# Minibinder mutations against a response regulatory domain-containing protein

The target is a response regulatory domain-containing protein from Pseudomonadota.

Target sequence, possibly a single domain: MQIGVDSDRAVDNRRVFVVDNDEITCAALQFMLHDEIETHEINSLEAAYKKAVDWKPDVILLGLGIVKEKGIEVLAEIHAKIDGLKIILVADSASDPLAQECLKNGANTILAKPLTIEKARQKVDAQLGRAVKLSIPVVQV

Starting binder: GDDDDDRERRLARRLFRLLRKYRGPSFFESEEDFEALYRRLSRVMDDRQARYMVRFVRRYLGQ

Predicted complex (target, then binder):
């Protein structure tokens, strides 16, 4: 029997896709997150959409390279195809102009390299939490 | 425990599958293979994390 106090991340059913065209980044993020949450690395958005039909994710870690390849409109496409999804951009730098533009166009936050277990888990946990910060100005961190 | 070993085996298999494009299933047969993995990981994570991940792979290959 599983009992989750806050239920949003402790309930176990939460699912993360890692979608990046760099296979090393995918492997790294899978490794960093696997203990905490069910994580699947997927090498293309097309494959992610197909998998999402049967295995809906709550969070996507999206490599900025995918946005560079497909254009910023891809963020709206993702939201249209997978409802309720939170998007974490994976970028070389939080100050990257395209990454910052993505924050204005449907991405929720940025996970900047170099990656660490602590940073990856903190970013995912924040997106899986409650919408308290969006509705009430409360410091979650 | 058996559950910990099973989880670690599954992760190791996923890492190999994701990395097989470098060399295929026999990629990790020498120290040079592990050093190549380390250098690739160091491009996306700090040195401490990269070394940790390499040690994880070594452990599940029995090395």
């Amino acid at each position: 029997m599983q009992i989750g106090v806050d239920s949003d991340r402790a309930v176990d059913n939460r699912r993360v896709f890692v979608v990046d065209n760099d296979e090393i980044t995918c492997a790294a993020l899978q490794f960093m997150l696997h203990d905490e949450i069910e994580t699947h690395e997927i090498n293309s958005l097309e494959a992610a959409y197909k998998k999402a039909v049967d295995w809906k994710p709550d969070v996507i870690l999206l490599g900025l390279g995918i946005v560079k390849e497909k254009g910023i409109e891809v963020l709206a496409e993702i939201h249209a195809k997978i409802d309720g999804l939170k998007i974490i951009l994976v970028a070389d730098s939080a100050s990257d102009p395209l990454a910052q533009e993505c924050l204005k166009n449907g991405a929720n936050t940025i996970l900047a390299k170099p990656l660490t277990i602590e940073k990856a888990r903190q970013k995912v946990d924040a997106q899986l939490g409650r919408a308290v910060k969006l509705s009430i100005p409360v410091v979650q961190v | 425990g058996d559950d910990d070993d099973d989880r670690e085996r599954r992760l190791a298999r996923r890492l190999f599958r994701l990395l097989r494009k470098y060399r295929g299933p026999s990629f990790f047969e020498s120290e040079e293979d592990f050093e190549a993995l380390y250098r690739r990981l160091s491009r996306v994570m700090d040195d401490r994390q990269a070394r940790y991940m390499v040690r994880f792979v070594r452990r599940y290959l029995g090395q």

All structures and binding effects here are computed predictions, not measurements.

## Round 1: M53->V

Binder M53, in helix 3, rests against target A28 and F31. Status of M53->V: predicted affinity diminished versus the starting design, which remains the current lead. The variant has no reliable pose. Short, branched valine may lack the reach, and it suits helices less well.

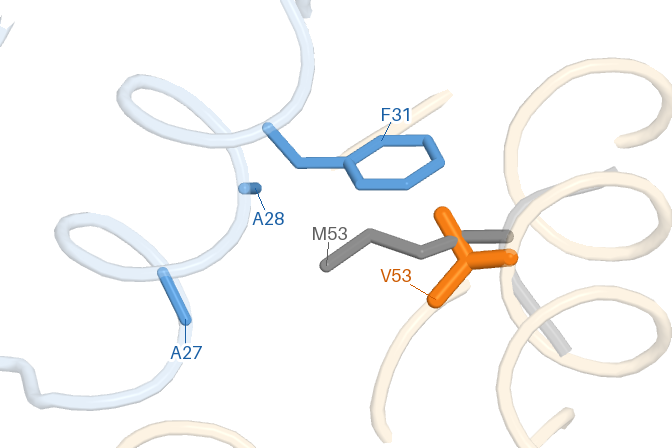
M53->V, with the old side chain gray, the new one orange and target A27, A28 and F31 blue. Each close-up shows one of several predicted models, with close polar atoms joined by dashes; the text goes by what most predictions agree on, which may be fewer bonds.

## Round 2: K21->R

Binder K21, in helix 1, only grazes target E23. K21->R is predicted to bind far more tightly and becomes the current lead. R21 merely brushes target N43, so its own contacts do not explain the gain. Closer helix packing may: binder L15, L18 and L19 pick up target Q30, C26 and A27, respectively, although binder R14 loses its salt bridge to target E41.

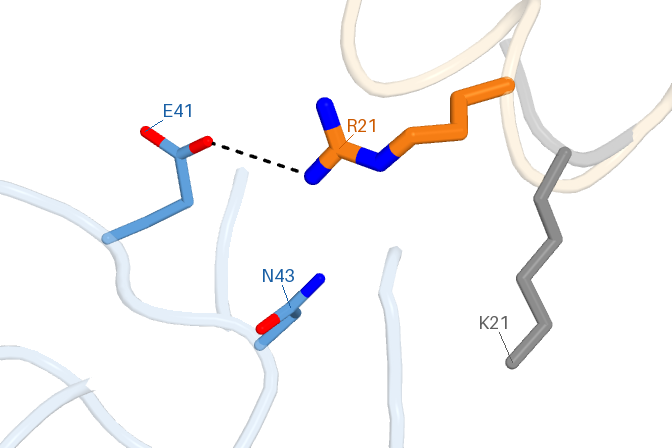
K21->R beside target E41 and N43.

## Round 3: L15->F

Binder L15, in helix 1, lies against target A27, Q30 and F31. Judged against the current lead, the L15->F variant's modelled hold is looser. F15 keeps only target A27, and binder R23 and R40 lose their salt bridges to target E23. The rigid ring probably fits this patch less well than leucine.

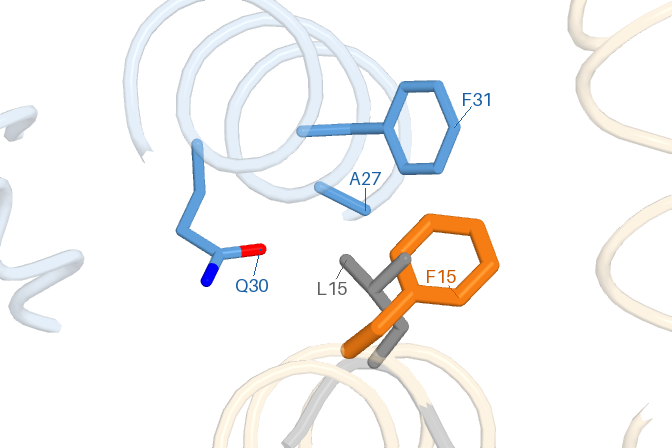
L15->F with target A27, Q30 and F31.

## Round 4: L41->F

Binder L41, in helix 2, touches target I24. Flag on L41->F: predicted affinity loss. F41 still meets that residue, but binder L15, L18 and L19 give up the contacts gained in round 2. Extra bulk here may disturb the seating of helix 1.

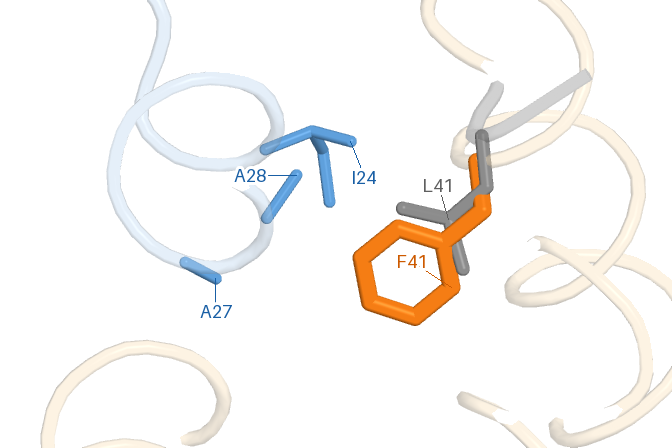
L41->F near target I24, A27 and A28.

## Round 5: L15->Y

Tyrosine replaces binder L15, which contacts target A27, Q30 and F31. Relative to the current lead, L15->Y is predicted to make a far poorer binder. No dependable pose emerges. With phenylalanine also unfavorable, the site probably lacks room for an aromatic ring.

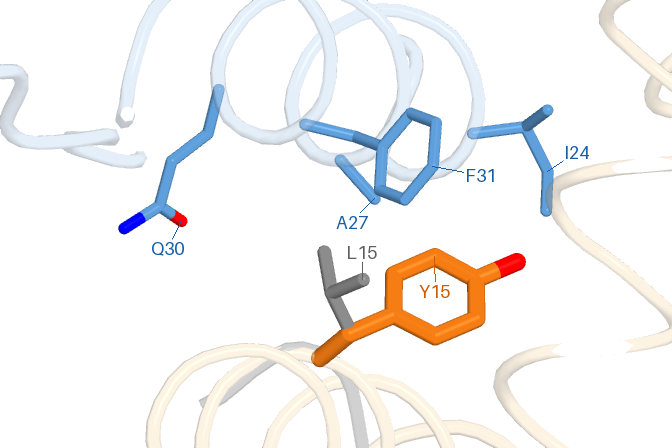
L15->Y with target I24, A27, Q30 and F31.

## Round 6: M45->L

Binder M45, in the loop between helices 2 and 3, nestles against target A28, M32 and L115. Status of M45->L: computed affinity sharply diminished versus the current lead. Leucine keeps these partners, but binder helix 1 loses contacts with target E23, C26 and Q30. A branched side chain may seat the binder differently from flexible methionine.

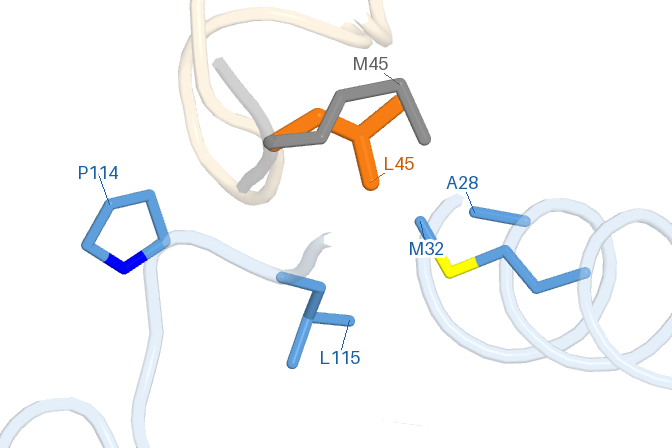
M45->L among target A28, M32, P114 and L115.

## Round 7: R40->V

Binder R40, in helix 2, forms salt bridges with target D22 and E23 and leans on target I24. R40->V is expected to make binding far looser than in the current lead. Valine retains only the I24 contact, and the pose shifts. Charge pairing at this acidic patch probably helps orient the binder.

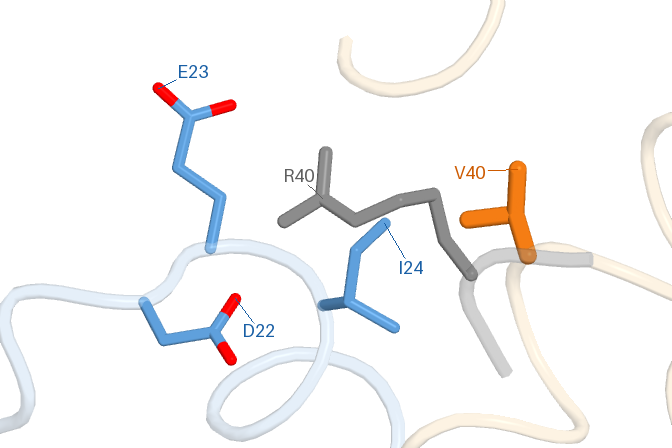
R40->V beside target D22, E23 and I24.

## Round 8: R7->E

Binder R7, early in helix 1, touches target H34. Judged against the current lead, the R7->E variant's predicted hold is much looser. Its placement is uncertain, but repulsion between the new glutamate and nearby target D35 is a plausible cause.

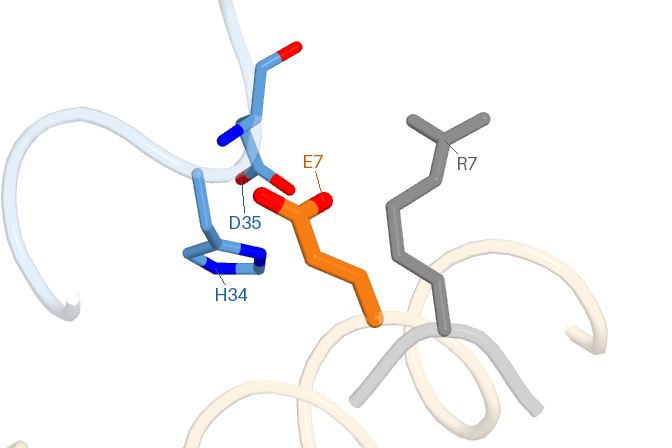
R7->E laid onto the earlier design's pose, with target H34 and D35.

## Round 9: M45->Q

Glutamine replaces binder M45 in the loop facing target A28, M32 and L115. Flag on M45->Q: large predicted affinity loss. The variant cannot be placed with confidence. Glutamine is about as long as methionine, but its polar amide likely suits this nonpolar patch poorly.

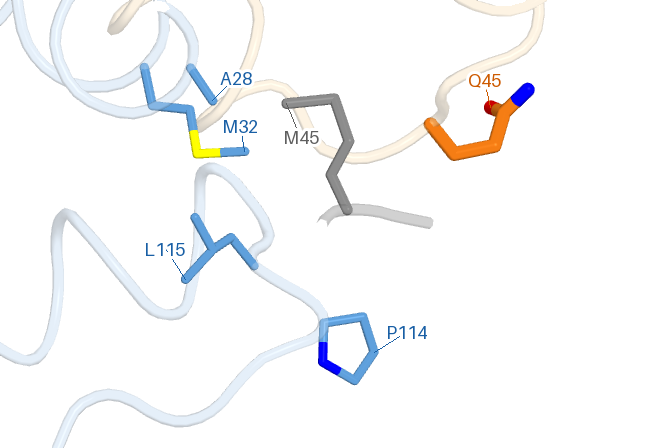
M45->Q laid onto the earlier design's pose, with target A28, M32, P114 and L115.

## Round 10: L18->I

Binder L18, in helix 1, meets target C26, A27 and E41. Relative to the current lead, L18->I makes a far better binder in the predictions, and it is carried forward with K21->R.

I18 keeps those partners and adds target E23 and Q30. Binder R14 gains packing against target Q30, and binder Y22 against target I24. Branching closer to the backbone may fit this surface better, apparently outweighing the loss of salt bridges from binder R23 and R40 to target E23.

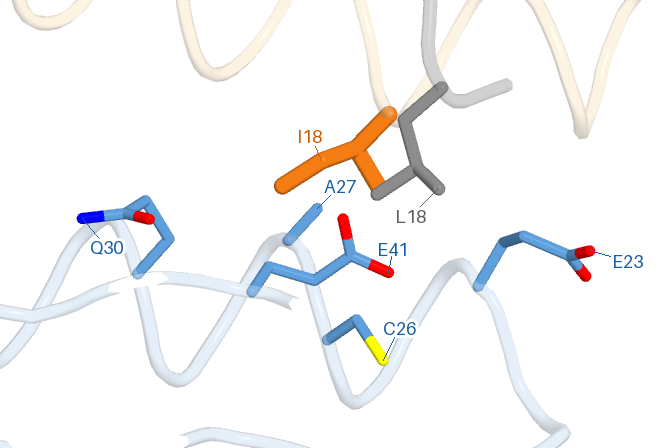
L18->I with target E23, C26, A27, Q30 and E41.

## Round 11: M53->F

Binder M53 now contacts target A27, A28 and F31. Status of M53->F: predicted affinity roughly retained from the current lead, which keeps methionine. F53 holds target A27 and F31, while binder Q49 loses its contact with target T116 and its hydrogen bond to target I117. Set beside valine, this suggests that the position needs hydrophobic reach more than one exact shape.

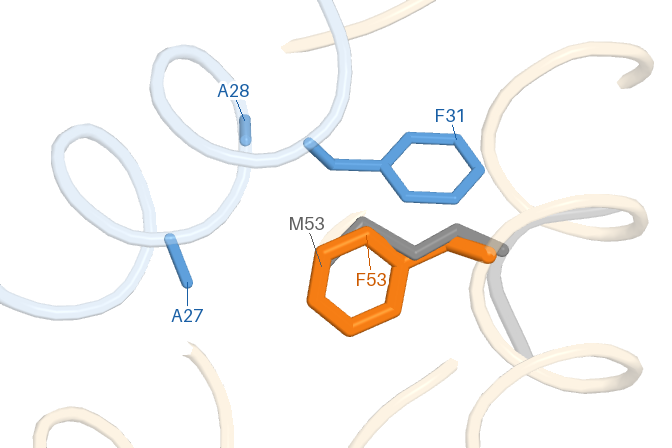
M53->F beside target A27, A28 and F31.

## Round 12: L11->Y

Binder L11, in helix 1, sits against target Q30, F31 and H34. L11->Y is predicted to make the binder much looser than the current lead. Tyrosine keeps the same partners, but binder L15 loses target Q30 and F31, and binder I18 loses target C26. The larger ring may prop the helix away from the surface.

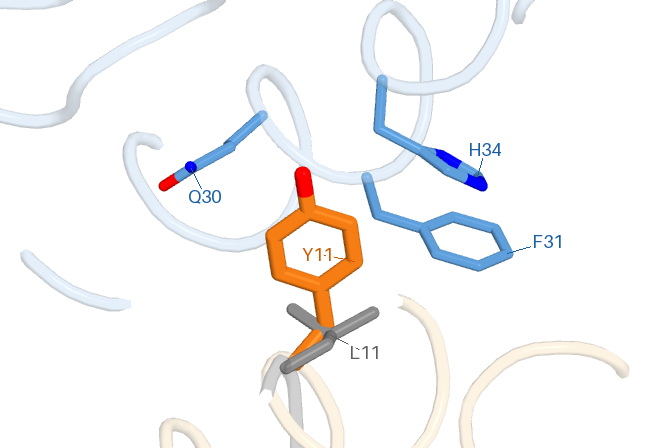
L11->Y with target Q30, F31 and H34.

## Round 13: L41->F with I18 present

Binder L41 still touches target I24, and phenylalanine is now tried in the design carrying I18. Judged against the current lead, the L41->F variant's computed hold is far looser. The local contact survives, but binder R40 loses its salt bridge to target D22, binder Q49 its hydrogen bond to target I117, and binder M53 its contact with target A27. Again, the cost of bulk seems to fall elsewhere.

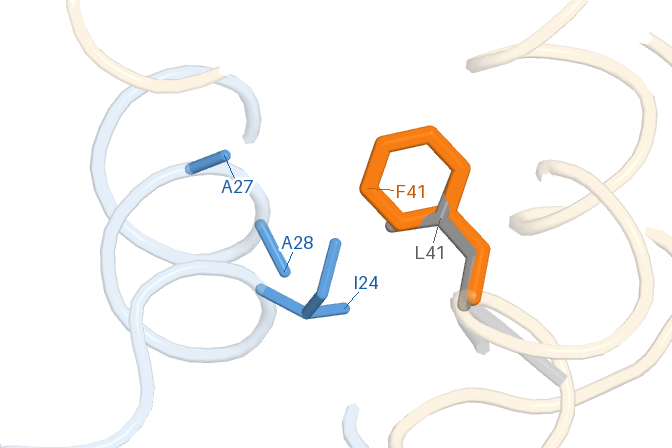
L41->F with target I24, A27 and A28.

## Round 14: R21->E

Binder R21 now forms a salt bridge with target E41. Flag on R21->E: large predicted affinity loss. The bridge disappears, and E21 sits near the like-charged target E23. Binder R14 also loses its polar links to target E38 and T39. Repulsion probably unsettles this edge of the interface.

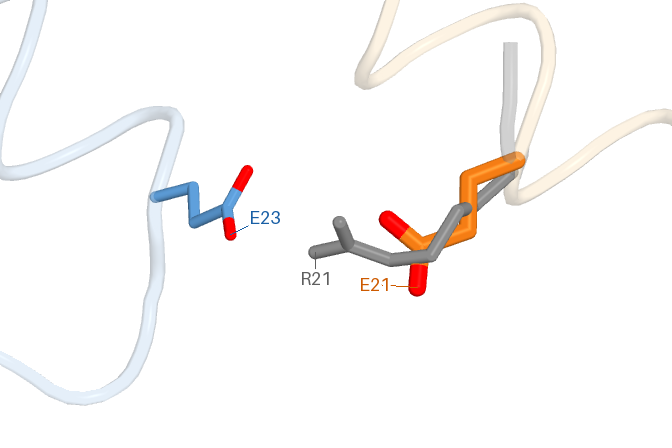
R21->E beside target E23.

## Round 15: Y22->E

Binder Y22, in helix 1, rests on target I24. Relative to the current lead, Y22->E is modelled as a far poorer binder. E22 finds no lasting partner, the pose moves, and binder L11 leaves target Q30 and H34. Losing the ring's packing and adding negative charge near an acidic region may both contribute.

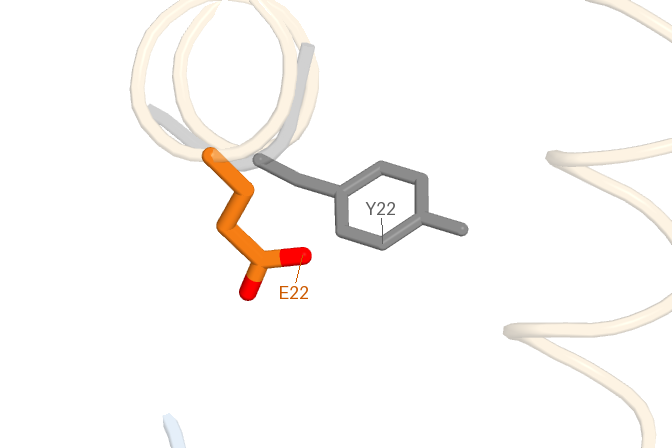
Y22->E, with the old binder laid onto the new pose.

## Round 16: Q49->L

Binder Q49, in helix 3, contacts target T116 and I117 and hydrogen-bonds to the latter's backbone. Status of Q49->L: predicted affinity greatly diminished versus the current lead. Leucine makes no consistent target contact, and the binder shifts. The amide's hydrogen bond, which leucine's side chain cannot supply, probably helps position this end.

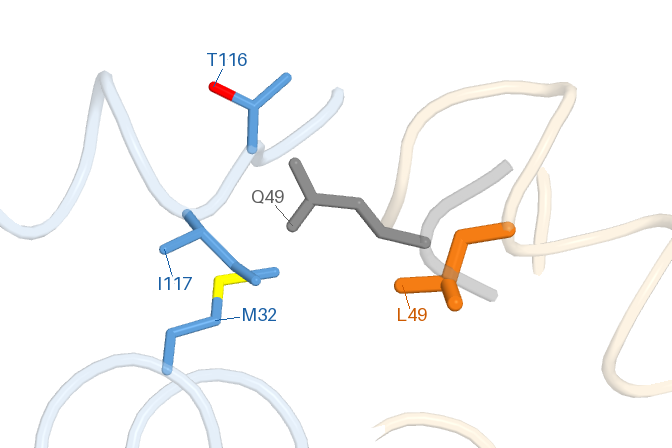
Q49->L with target M32, T116 and I117.

## Final design: K21->R and L18->I

The best design carries K21->R and L18->I. It is predicted to bind far better than the start, with a confidently modelled interface.

Final binder: GDDDDDRERRLARRLFRILRRYRGPSFFESEEDFEALYRRLSRVMDDRQARYMVRFVRRYLGQ

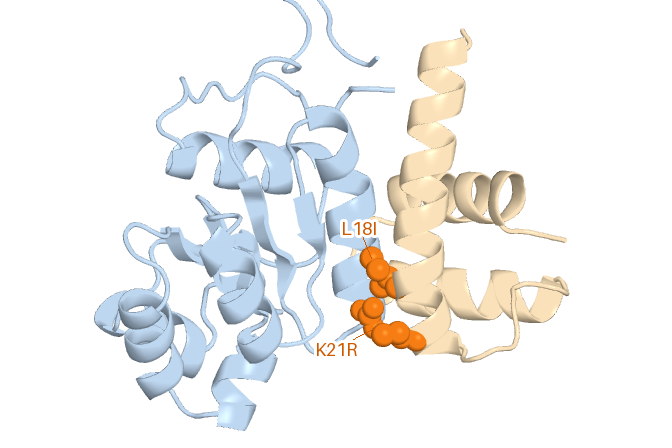
The final complex, with the target pale blue, the binder pale orange and the K21->R and L18->I side chains as orange spheres.

## What this target wants from a binder

The predictions favor closely fitted aliphatic side chains along the target helix that carries I24, A27, Q30 and F31: leucine at binder positions 11, 15 and 41, and isoleucine at 18. Binder Y22 covers target I24, while binder Y52 and F56, both untested, meet target F31. Binder position 45 prefers methionine to leucine or glutamine, and position 53 accepts methionine or phenylalanine.

Around this core, the predictions favor arginine at binder positions 7, 21 and 40, facing target D35, E41 and D22, respectively. Binder R14 and R17 add further salt bridges. Glutamine is favored at binder position 49, where it hydrogen-bonds to the backbone of target I117, beside the backbone bonds from binder V44 and D46 to target L115.

In the binder, the predictions argue against aromatic rings at 11, 15 and 41, glutamate at 7, 21 and 22, valine at 40 and 53, and leucine at 49. A mutation can keep all its own partners and still weaken predicted binding, so its fit needs judging across the whole interface.